# Nanobody mutations at an interface with pyridoxamine 5'-phosphate oxidase

The target was a protein annotated as a pyridoxamine 5'-phosphate oxidase, from the Terrabacteria group of bacteria.

Target sequence: MADIQKIYDFLDQAGVFFLATEDGDQPKCRPLGFKMMDQHTLYFGIGTHKNVYRQLQKNPKCEICACIKDHFLRWYGEAVFESDPVYEEKALRIMPPLKDIYNEKTGYHMGVFHLVHSRAEFCDITGHPEDTLDI

The binder was a 116-residue nanobody (VHH).

Starting sequence: QVQLVESGGGLVQPGGRLRLSCAASGFTFSITAMQWYRQSPGTERELVAAIRPKGDKTDYGDSVKGRFTISRDNAKTTVYLEMNSLKPEDTATYYCSAFNGVGLYWGRGTQVTVSS

In silico complex, binder last:
């Protein structure tokens, strides 16, 4: 509870954070900004039509990285996607502009996921870990 | 550098009104969706209102429908929240937010307190 809230607060303050994934032998990384907390679980969203979705289906190991001035977060684990459409519906309610991307006309859906078997490292700019959380 | 600066908060009586402003810079405002969120102590942050880049489509949280109006002035790169019929339950920190299709940016918030 308190541990996941610390991660949420850091990502919220950062505004934009980055998701690193594996594409075979090539690391890939892209920015994200959407997140939502639901019953003490922190969720993220990516379009199921995007390469990042397919990459996570093949290898769910990933890392979320964010930077605030002279501090950064590395949060790494395994992505687990939700099959219940209620999570996409909640995301669209929380962030209505997403409805312009994910709708009947485009045919796109948001894959909503959270991390399991994860570790978060809160570091200063020198790279020294100030705090480490297992989630 | 993206900057979102909220203003117009303060202390008001129940039934009063306030107008919040959010001055934006560091991005192309006219193609960016803008939002207001709020958070009161002990609660999760909630959507108050959202407005599309052209101002032609809006969304409101259930608790503020009919009382609050979001608008934008693209020439002034500013988004507004007109707050009418204020209730003690509207007491919160109000945050301006910008969505660029990928990332979310937040202002530092402005306090609204509705109290006798």
């Amino acid at each position: 509870m308190a541990d996941i809230q610390k991660i949420y607060d850091f990502l919220d303050q950062a505004g934009v954070f980055f998701l690193a994934t594996e594409d075979g032998d090539q690391p890939k990384c892209r920015p994200l900004g959407f997140k939502m907390m639901d019953q003490h679980t922190l969720y993220f969203g990516i379009g199921t039509h995007k390469n990042v979705y397919r990459q996570l289906q093949k290898n769910p190991k990933c890392e979320i990285c964010a930077c605030i001035k002279d501090h950064f977060l590395r949060w790494y684990g395994e992505a687990v996607f939700e099959s219940d459409p209620v999570y996409e519906e909640k995301a669209l309610r929380i962030m209505p502009p997403l409805k312009d991307i994910y709708n009947e006309k485009t045919g796109y859906h948001m894959g909503v996921f959270h991390l399991v078997h994860s570790r978060a490292e809160f570091c200063d700019i020198t790279g020294h870990p100030e705090d480490t959380l297992d989630i | 550098q993206v900057q979102l600066v909220e203003s117009g908060g303060g202390l008001v009586q129940p039934g009063g009104r306030l107008r919040l402003s959010c001055a934006a810079s560091g991005f192309t405002f006219s193609i960016t969706a803008m939002q207001w969120y709020r958070q009161s102590p002990g609660t999760e942050r909630e959507l108050v209102a959202a407005i599309r880049p052209k101002g032609d489509k809006t969304d409101y949280g259930d608790s503020v429908k009919g009382r609050f109006t979001i608008s934008r002035d693209n020439a002034k790169t500013t988004v507004y929240l007109e707050m009418n019929s204020l209730k003690p339950e509207d007491t919160a920190t109000y945050y301006c937010s910008a969505f660029n299709g990928v990332g979310l940016y937040w202002g530092r918030g402005t306090q609204v307190t509705v109290s006798s």

Residues were numbered sequentially along each chain, not by an antibody scheme. The target site comprised a largely helical stretch from R93 to I101, strand residues P31 and L32, the adjoining G33–K35 loop, loop residues G15 and V16, and helical Y8 and D12. The binder's CDR1 and CDR2 initially faced the stretch from M95 to D100, its CDR3 lay against V16, P31, G33 and M95, and its framework reached D12, I94 and P96.

All structures and effects on binding were computed, and none was tested experimentally. Each design was built from and compared with the best one so far, called the reference.

## G103W

In the model, G103W appeared to leave the binder better at binding the target. This CDR3 glycine had only grazed target V16 and G33, whereas tryptophan packed against both and reached P31. Its broad ring probably covered nonpolar surface that glycine left exposed. The gain came despite some losses, including the backbone hydrogen bond from binder V102 to target G33. This design became the reference.

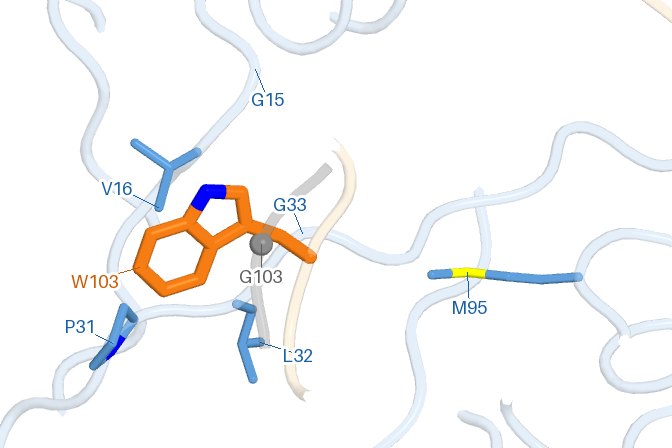
G103W near target V16, P31, G33 and M95, with the old side chain in gray, the new one in orange and target residues in blue. Each close-up shows one of several predicted models, with close polar atoms joined by dashes; the text goes by what most predictions agree on, which may be fewer bonds.

## L104S

For predicted binding, L104S was beneficial and was carried forward. The CDR3 leucine had packed against target M95, which serine hardly reached. However, binder V102 regained its backbone hydrogen bond to target G33, and binder F99 picked up target L98, although binder W103 lost contact with G33. The smaller side chain may have let the loop settle more favorably.

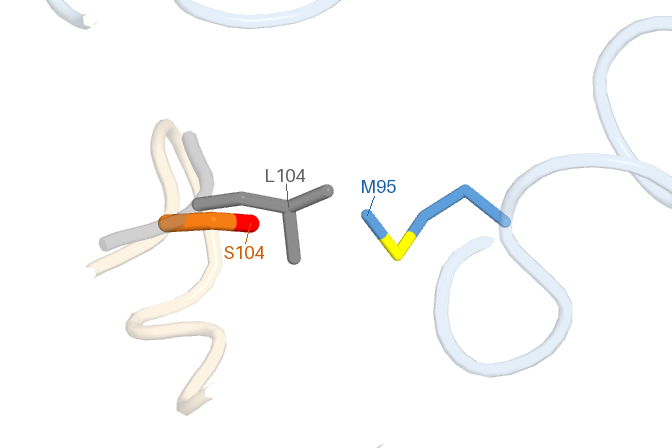
L104S beside target M95.

## F99I and W103I

The variant with F99I and W103I was predicted to bind far worse and was discarded. In the reference, binder F99 packed against target M95, P97 and L98, and binder W103 against V16 and P31. With both CDR3 rings replaced, no reliable pose emerged. Branched isoleucines may have covered these surfaces poorly, but the two effects could not be separated.

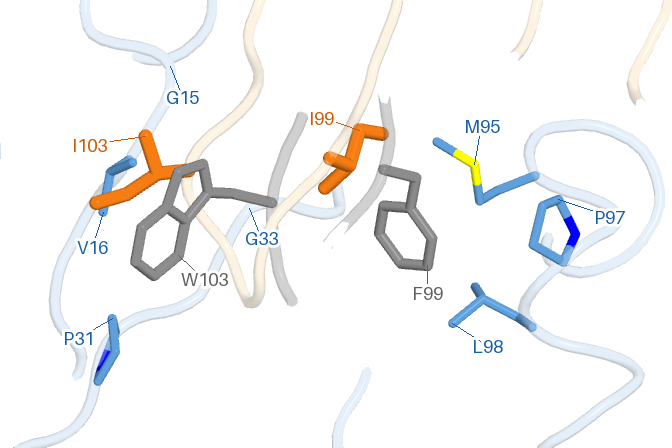
F99I and W103I, superimposed on the reference pose, near target V16, P31, M95, P97 and L98.

## P53T and V102I

The computed consequence of P53T and V102I was stronger binding, and both entered the reference. In CDR3, I102 kept valine's packing on target L32 and its backbone hydrogen bond to G33, while the longer side chain also reached P31. Binder position 53, in CDR2, made no consistent target contact as either residue. The added packing was a possible explanation, but neither mutation could be credited alone.

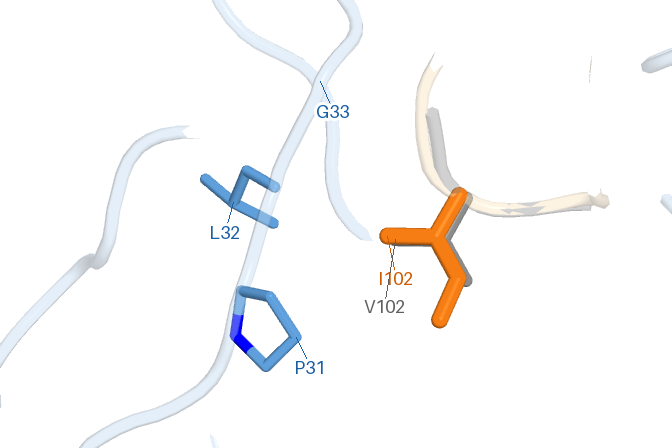
V102I beside target P31, L32 and G33.

## R52W

R52W appeared to leave the modeled binder far worse at binding and was not kept. The CDR2 arginine had formed a salt bridge with target D100, hydrogen-bonded to the P96 backbone and packed against P97 and D100. The variant had no dependable pose. Tryptophan lacks the positive charge that complemented D100, and its rigid bulk may also have fitted poorly.

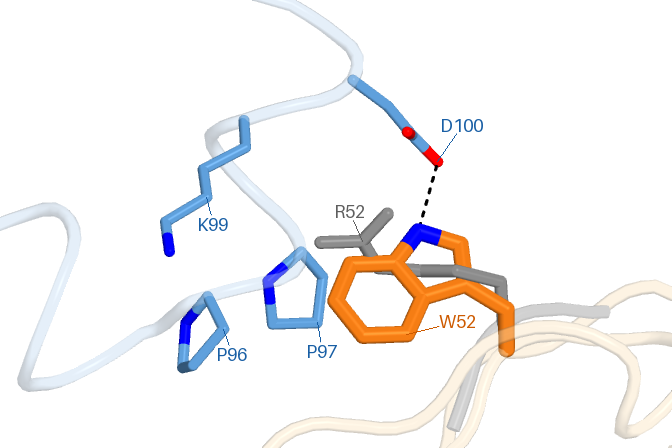
R52W near target P96, P97, K99 and D100.

## D59T and W103Y

Together, D59T and W103Y were very harmful to predicted binding and were dropped. Binder D59, in CDR2, had packed on target P96 and formed a salt bridge with K99, while binder W103 covered V16 and P31. The variant could not be placed with confidence. Losing the negative charge, shrinking the ring, or both could have been responsible.

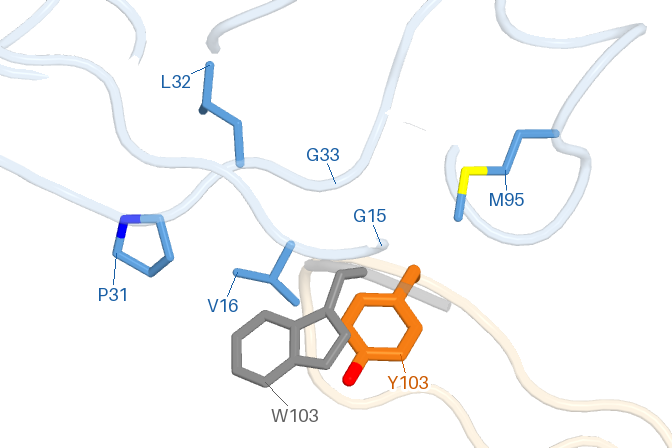
W103Y near target V16, P31, G33 and M95.

## F99Y

For the F99Y variant, the modeled interface bound about as well as before, and the reference was unchanged. Tyrosine preserved the binder's packing on target M95 and P97 but lost L98. The shared aromatic ring probably did most of the work, with no evident benefit from the hydroxyl.

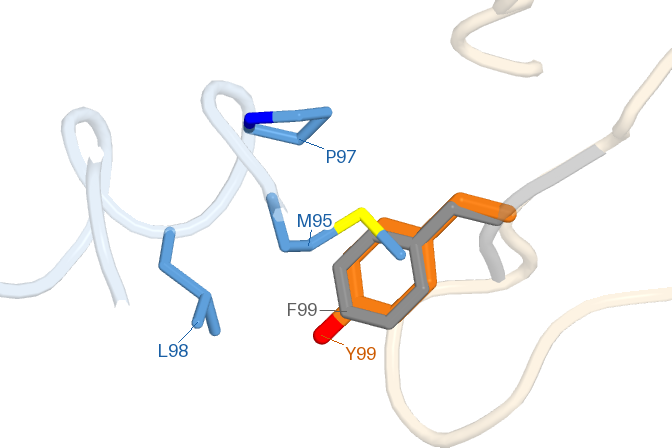
F99Y beside target M95, P97 and L98.

## Q35I

The predicted result of Q35I was essentially preserved binding, so the reference kept glutamine. In CDR1, isoleucine packed on target M95 and P97, which glutamine had only brushed. Meanwhile, binder R52 gained contact with target K99 but lost its hydrogen bond to the P96 backbone. These changes may have offset one another.

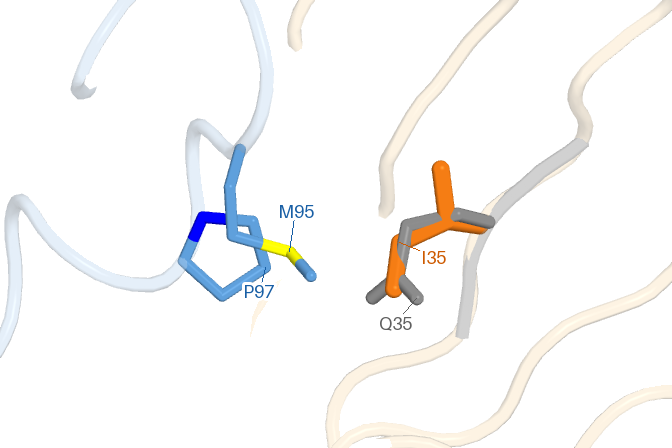
Q35I beside target M95 and P97.

## A50D and D59P

In the model, A50D and D59P left the binder far worse at binding, and neither was retained. Both CDR2 residues had packed against target P96, and D59 had also paired with target K99. No trustworthy pose was obtained. Plausible causes were a charge placed against the nonpolar P96 ring, the missing salt bridge, and proline's constraint on the binder backbone.

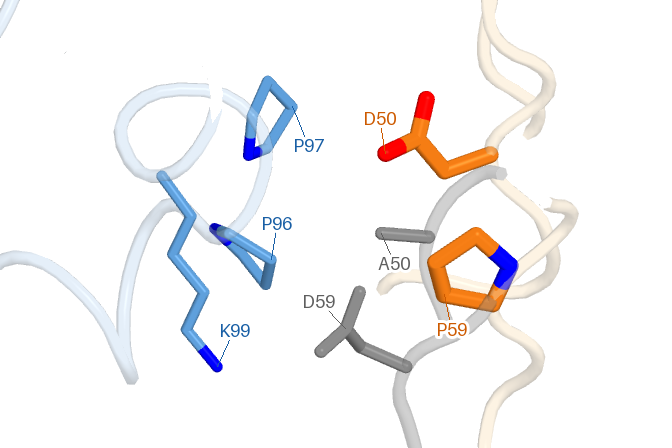
A50D and D59P near target P96, P97 and K99.

## W103V

For computed binding, W103V was severely harmful, and tryptophan stayed. Valine still packed on target V16 and picked up G33, but it did not reach P31. The neighboring binder I102 also lost target L32. This single mutation suggested that hydrophobicity alone was insufficient here and that a large side chain was needed to span V16 and P31.

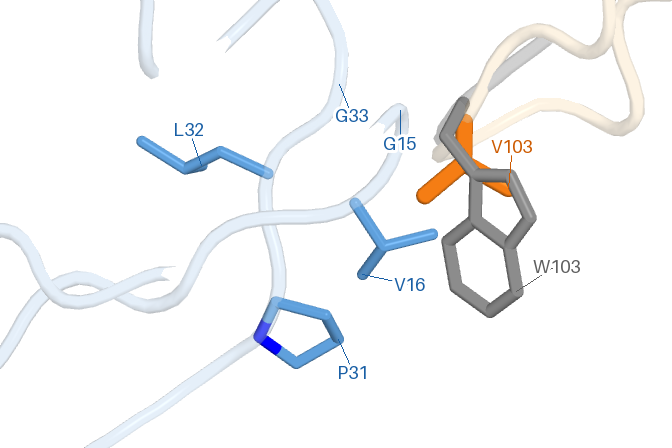
W103V near target V16, P31, L32 and G33.

## R52Q and I102F

The variant carrying R52Q and I102F was expected to bind much more weakly and was set aside. It gave no reliable pose. Glutamine could not reproduce the salt bridge from binder R52 to target D100. Phenylalanine may have crowded the spot where binder I102 had packed on target P31 and L32 and hydrogen-bonded to G33. Their individual contributions remained unresolved.

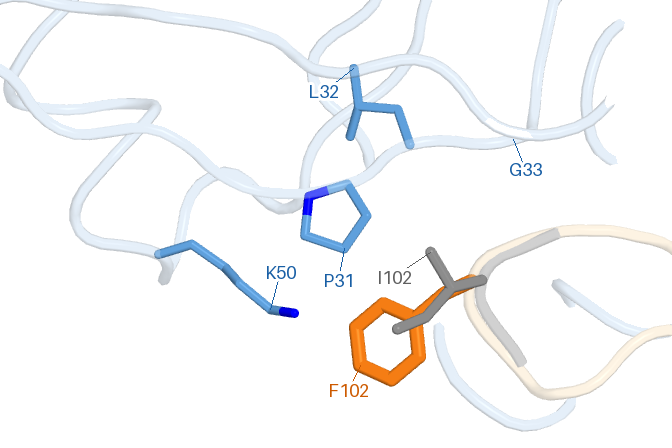
I102F near target P31, L32, G33 and K50.

## T32K and F99W

The modeled effect of T32K and F99W was strengthened binding, and this design became the reference. Binder W99 kept the contacts with target M95, P97 and L98 and extended to I101. Binder Q35 gained packing on M95 and P97, and binder A50 on P97, although R52 lost its hydrogen bond to the target's P96 backbone. Binder position 32, in CDR1, had no persistent target contact before or after. Fuller coverage of the hydrophobic patch was a likely explanation, but F99W was not tested alone.

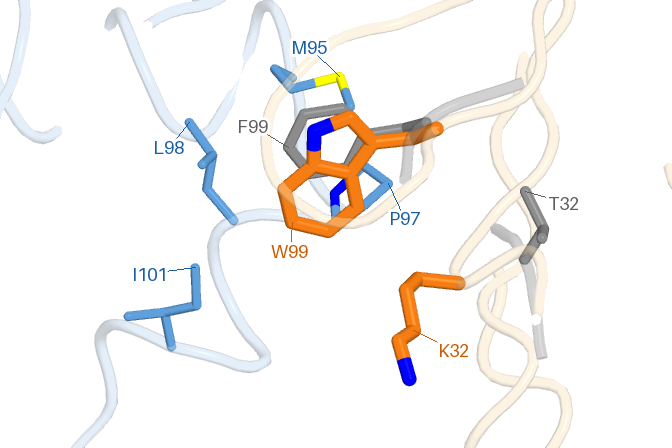
T32K and F99W, shown with target M95, P97, L98 and I101.

## W99F and W103G

Combined, W99F and W103G appeared to make the modeled binder far worse at binding and were rejected. Phenylalanine held target M95 and P97 but not L98 or I101. Glycine gave up the packing on V16 and P31 and merely skimmed G15, V16 and G33. Binder Q35 and A50 also lost packing. The result was consistent with a need for bulky CDR3 rings, without showing how much each contributed.

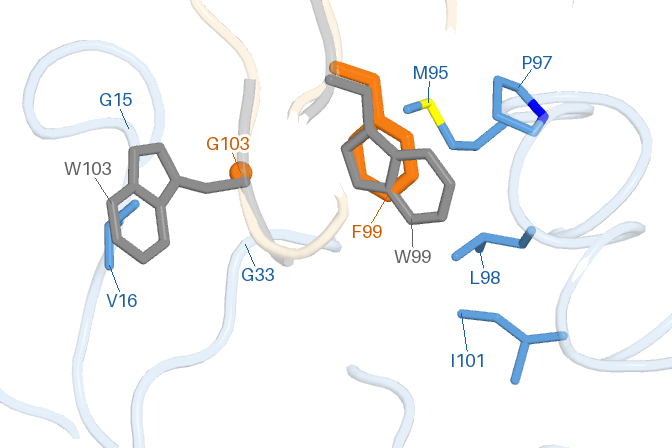
W99F and W103G near target V16, G33, M95, P97, L98 and I101.

## A50Y

A50Y was detrimental to predicted binding, so alanine remained. Tyrosine contacted the same target residues, P96 and P97, but binder R52 lost its packing on P97 and binder D59 lost P96. The larger side chain apparently displaced its CDR2 neighbors without reaching any new partner.

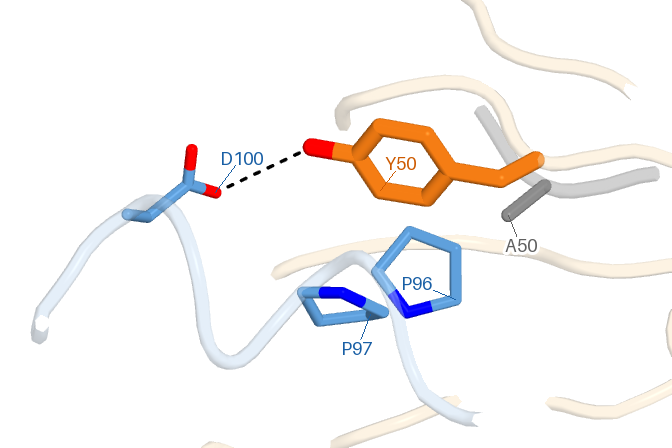
A50Y near target P96, P97 and D100.

## R52L and D59E

With R52L and D59E, the computed interface bound worse, and the reference stood. Binder E59 preserved both the packing on target P96 and the salt bridge with K99. Binder L52 still packed on target P97 and D100 but could not form a salt bridge. That loss was the likelier cause, although a cost from the longer glutamate could not be excluded.

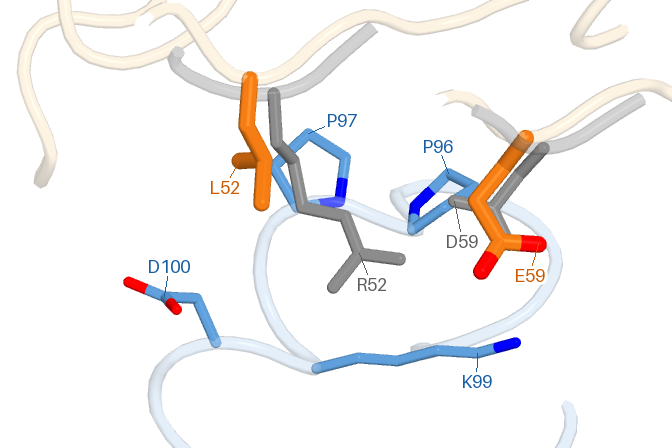
R52L and D59E near target P96, P97, K99 and D100.

## G101M and I102V

The predicted consequence of G101M and I102V was weakened binding, and the pair was not adopted. In CDR3, methionine added packing on target I101 where glycine had made no lasting contact. Valine kept isoleucine's contacts with target P31, L32 and G33. The contacts therefore did not explain the decline.

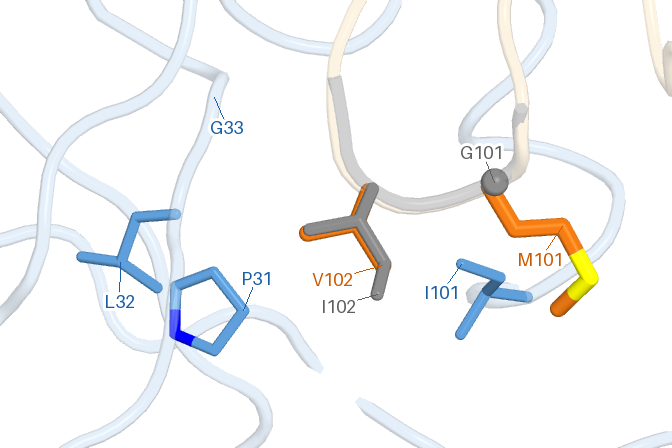
G101M and I102V near target P31, L32, G33 and I101.

## I102V

On its own, I102V appeared to leave the modeled binder no better or worse, and the reference kept isoleucine. Valine again packed on target P31 and L32 and retained the backbone hydrogen bond to G33. This implicated G101M in the preceding decline, perhaps because the loop needed glycine's flexibility. It also cautioned against attributing the earlier P53T and V102I gain to isoleucine alone.

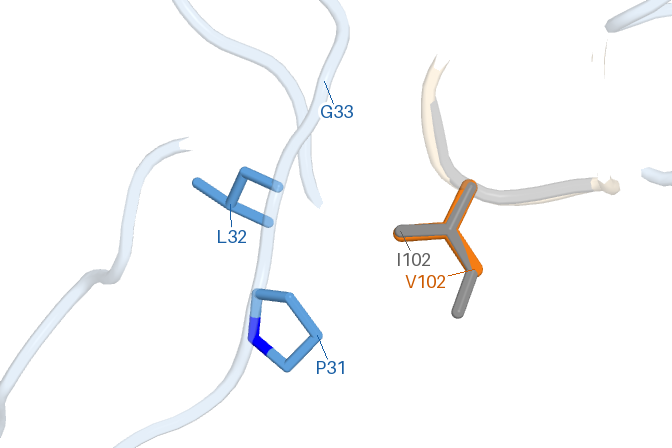
I102V beside target P31, L32 and G33.

## D59A

For predicted binding, D59A was harmful, and aspartate was retained. Alanine still packed against target P96 but lost the salt bridge with K99. With that packing intact, the decline suggested that the negative charge at binder position 59 was useful in itself.

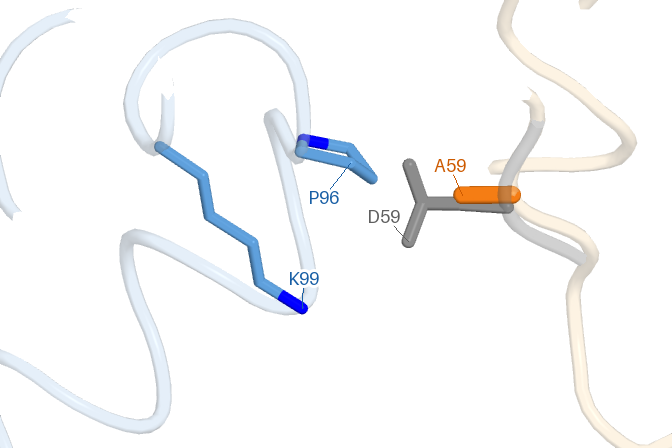
D59A beside target P96 and K99.

## The final design and the target's preferences

The best design carried T32K, P53T, F99W, V102I, G103W and L104S. It had a confidently modeled interface and was predicted to bind far better than the starting nanobody.

Final sequence: QVQLVESGGGLVQPGGRLRLSCAASGFTFSIKAMQWYRQSPGTERELVAAIRTKGDKTDYGDSVKGRFTISRDNAKTTVYLEMNSLKPEDTATYYCSAWNGIWSYWGRGTQVTVSS

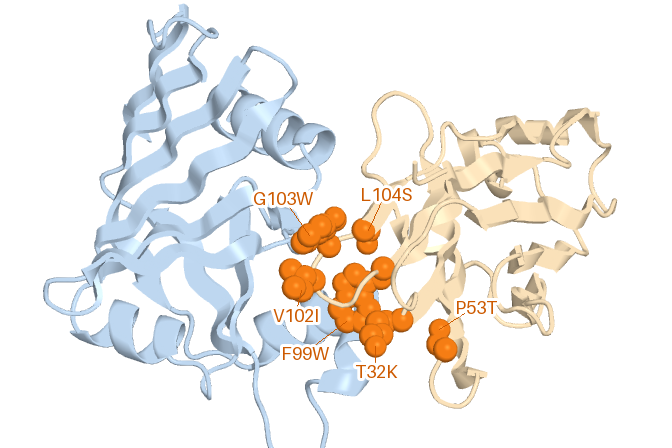
The final complex, with the target in pale blue, the binder in pale orange and the side chains that differ from the start as orange spheres.

The predictions favored large CDR3 rings over two nonpolar target patches. Tryptophan at binder position 103 spanned V16 and P31, and every design that replaced it fared far worse. At binder position 99, tryptophan covered M95, P97, L98 and I101, though its benefit was seen only alongside T32K. Isoleucine or valine suited binder position 102, next to target P31 and L32 and with its backbone bonded to G33. Glycine was preferred over methionine at binder position 101, and serine over leucine at 104.

In CDR2, the models favored complementary charges, with binder R52 opposite target D100 and binder D59 opposite target K99, and a small alanine at position 50 against the target's P96 and P97. The framework contacts from binder Y37 to the target's I94 backbone, R45 to D12 and L47 to P96 were present at both start and finish but were never varied.

On these predictions, a binder should avoid shrinking the CDR3 tryptophans, removing either CDR2 charge, or adding bulk at positions 50 and 101, where even a new contact did not ensure better computed binding.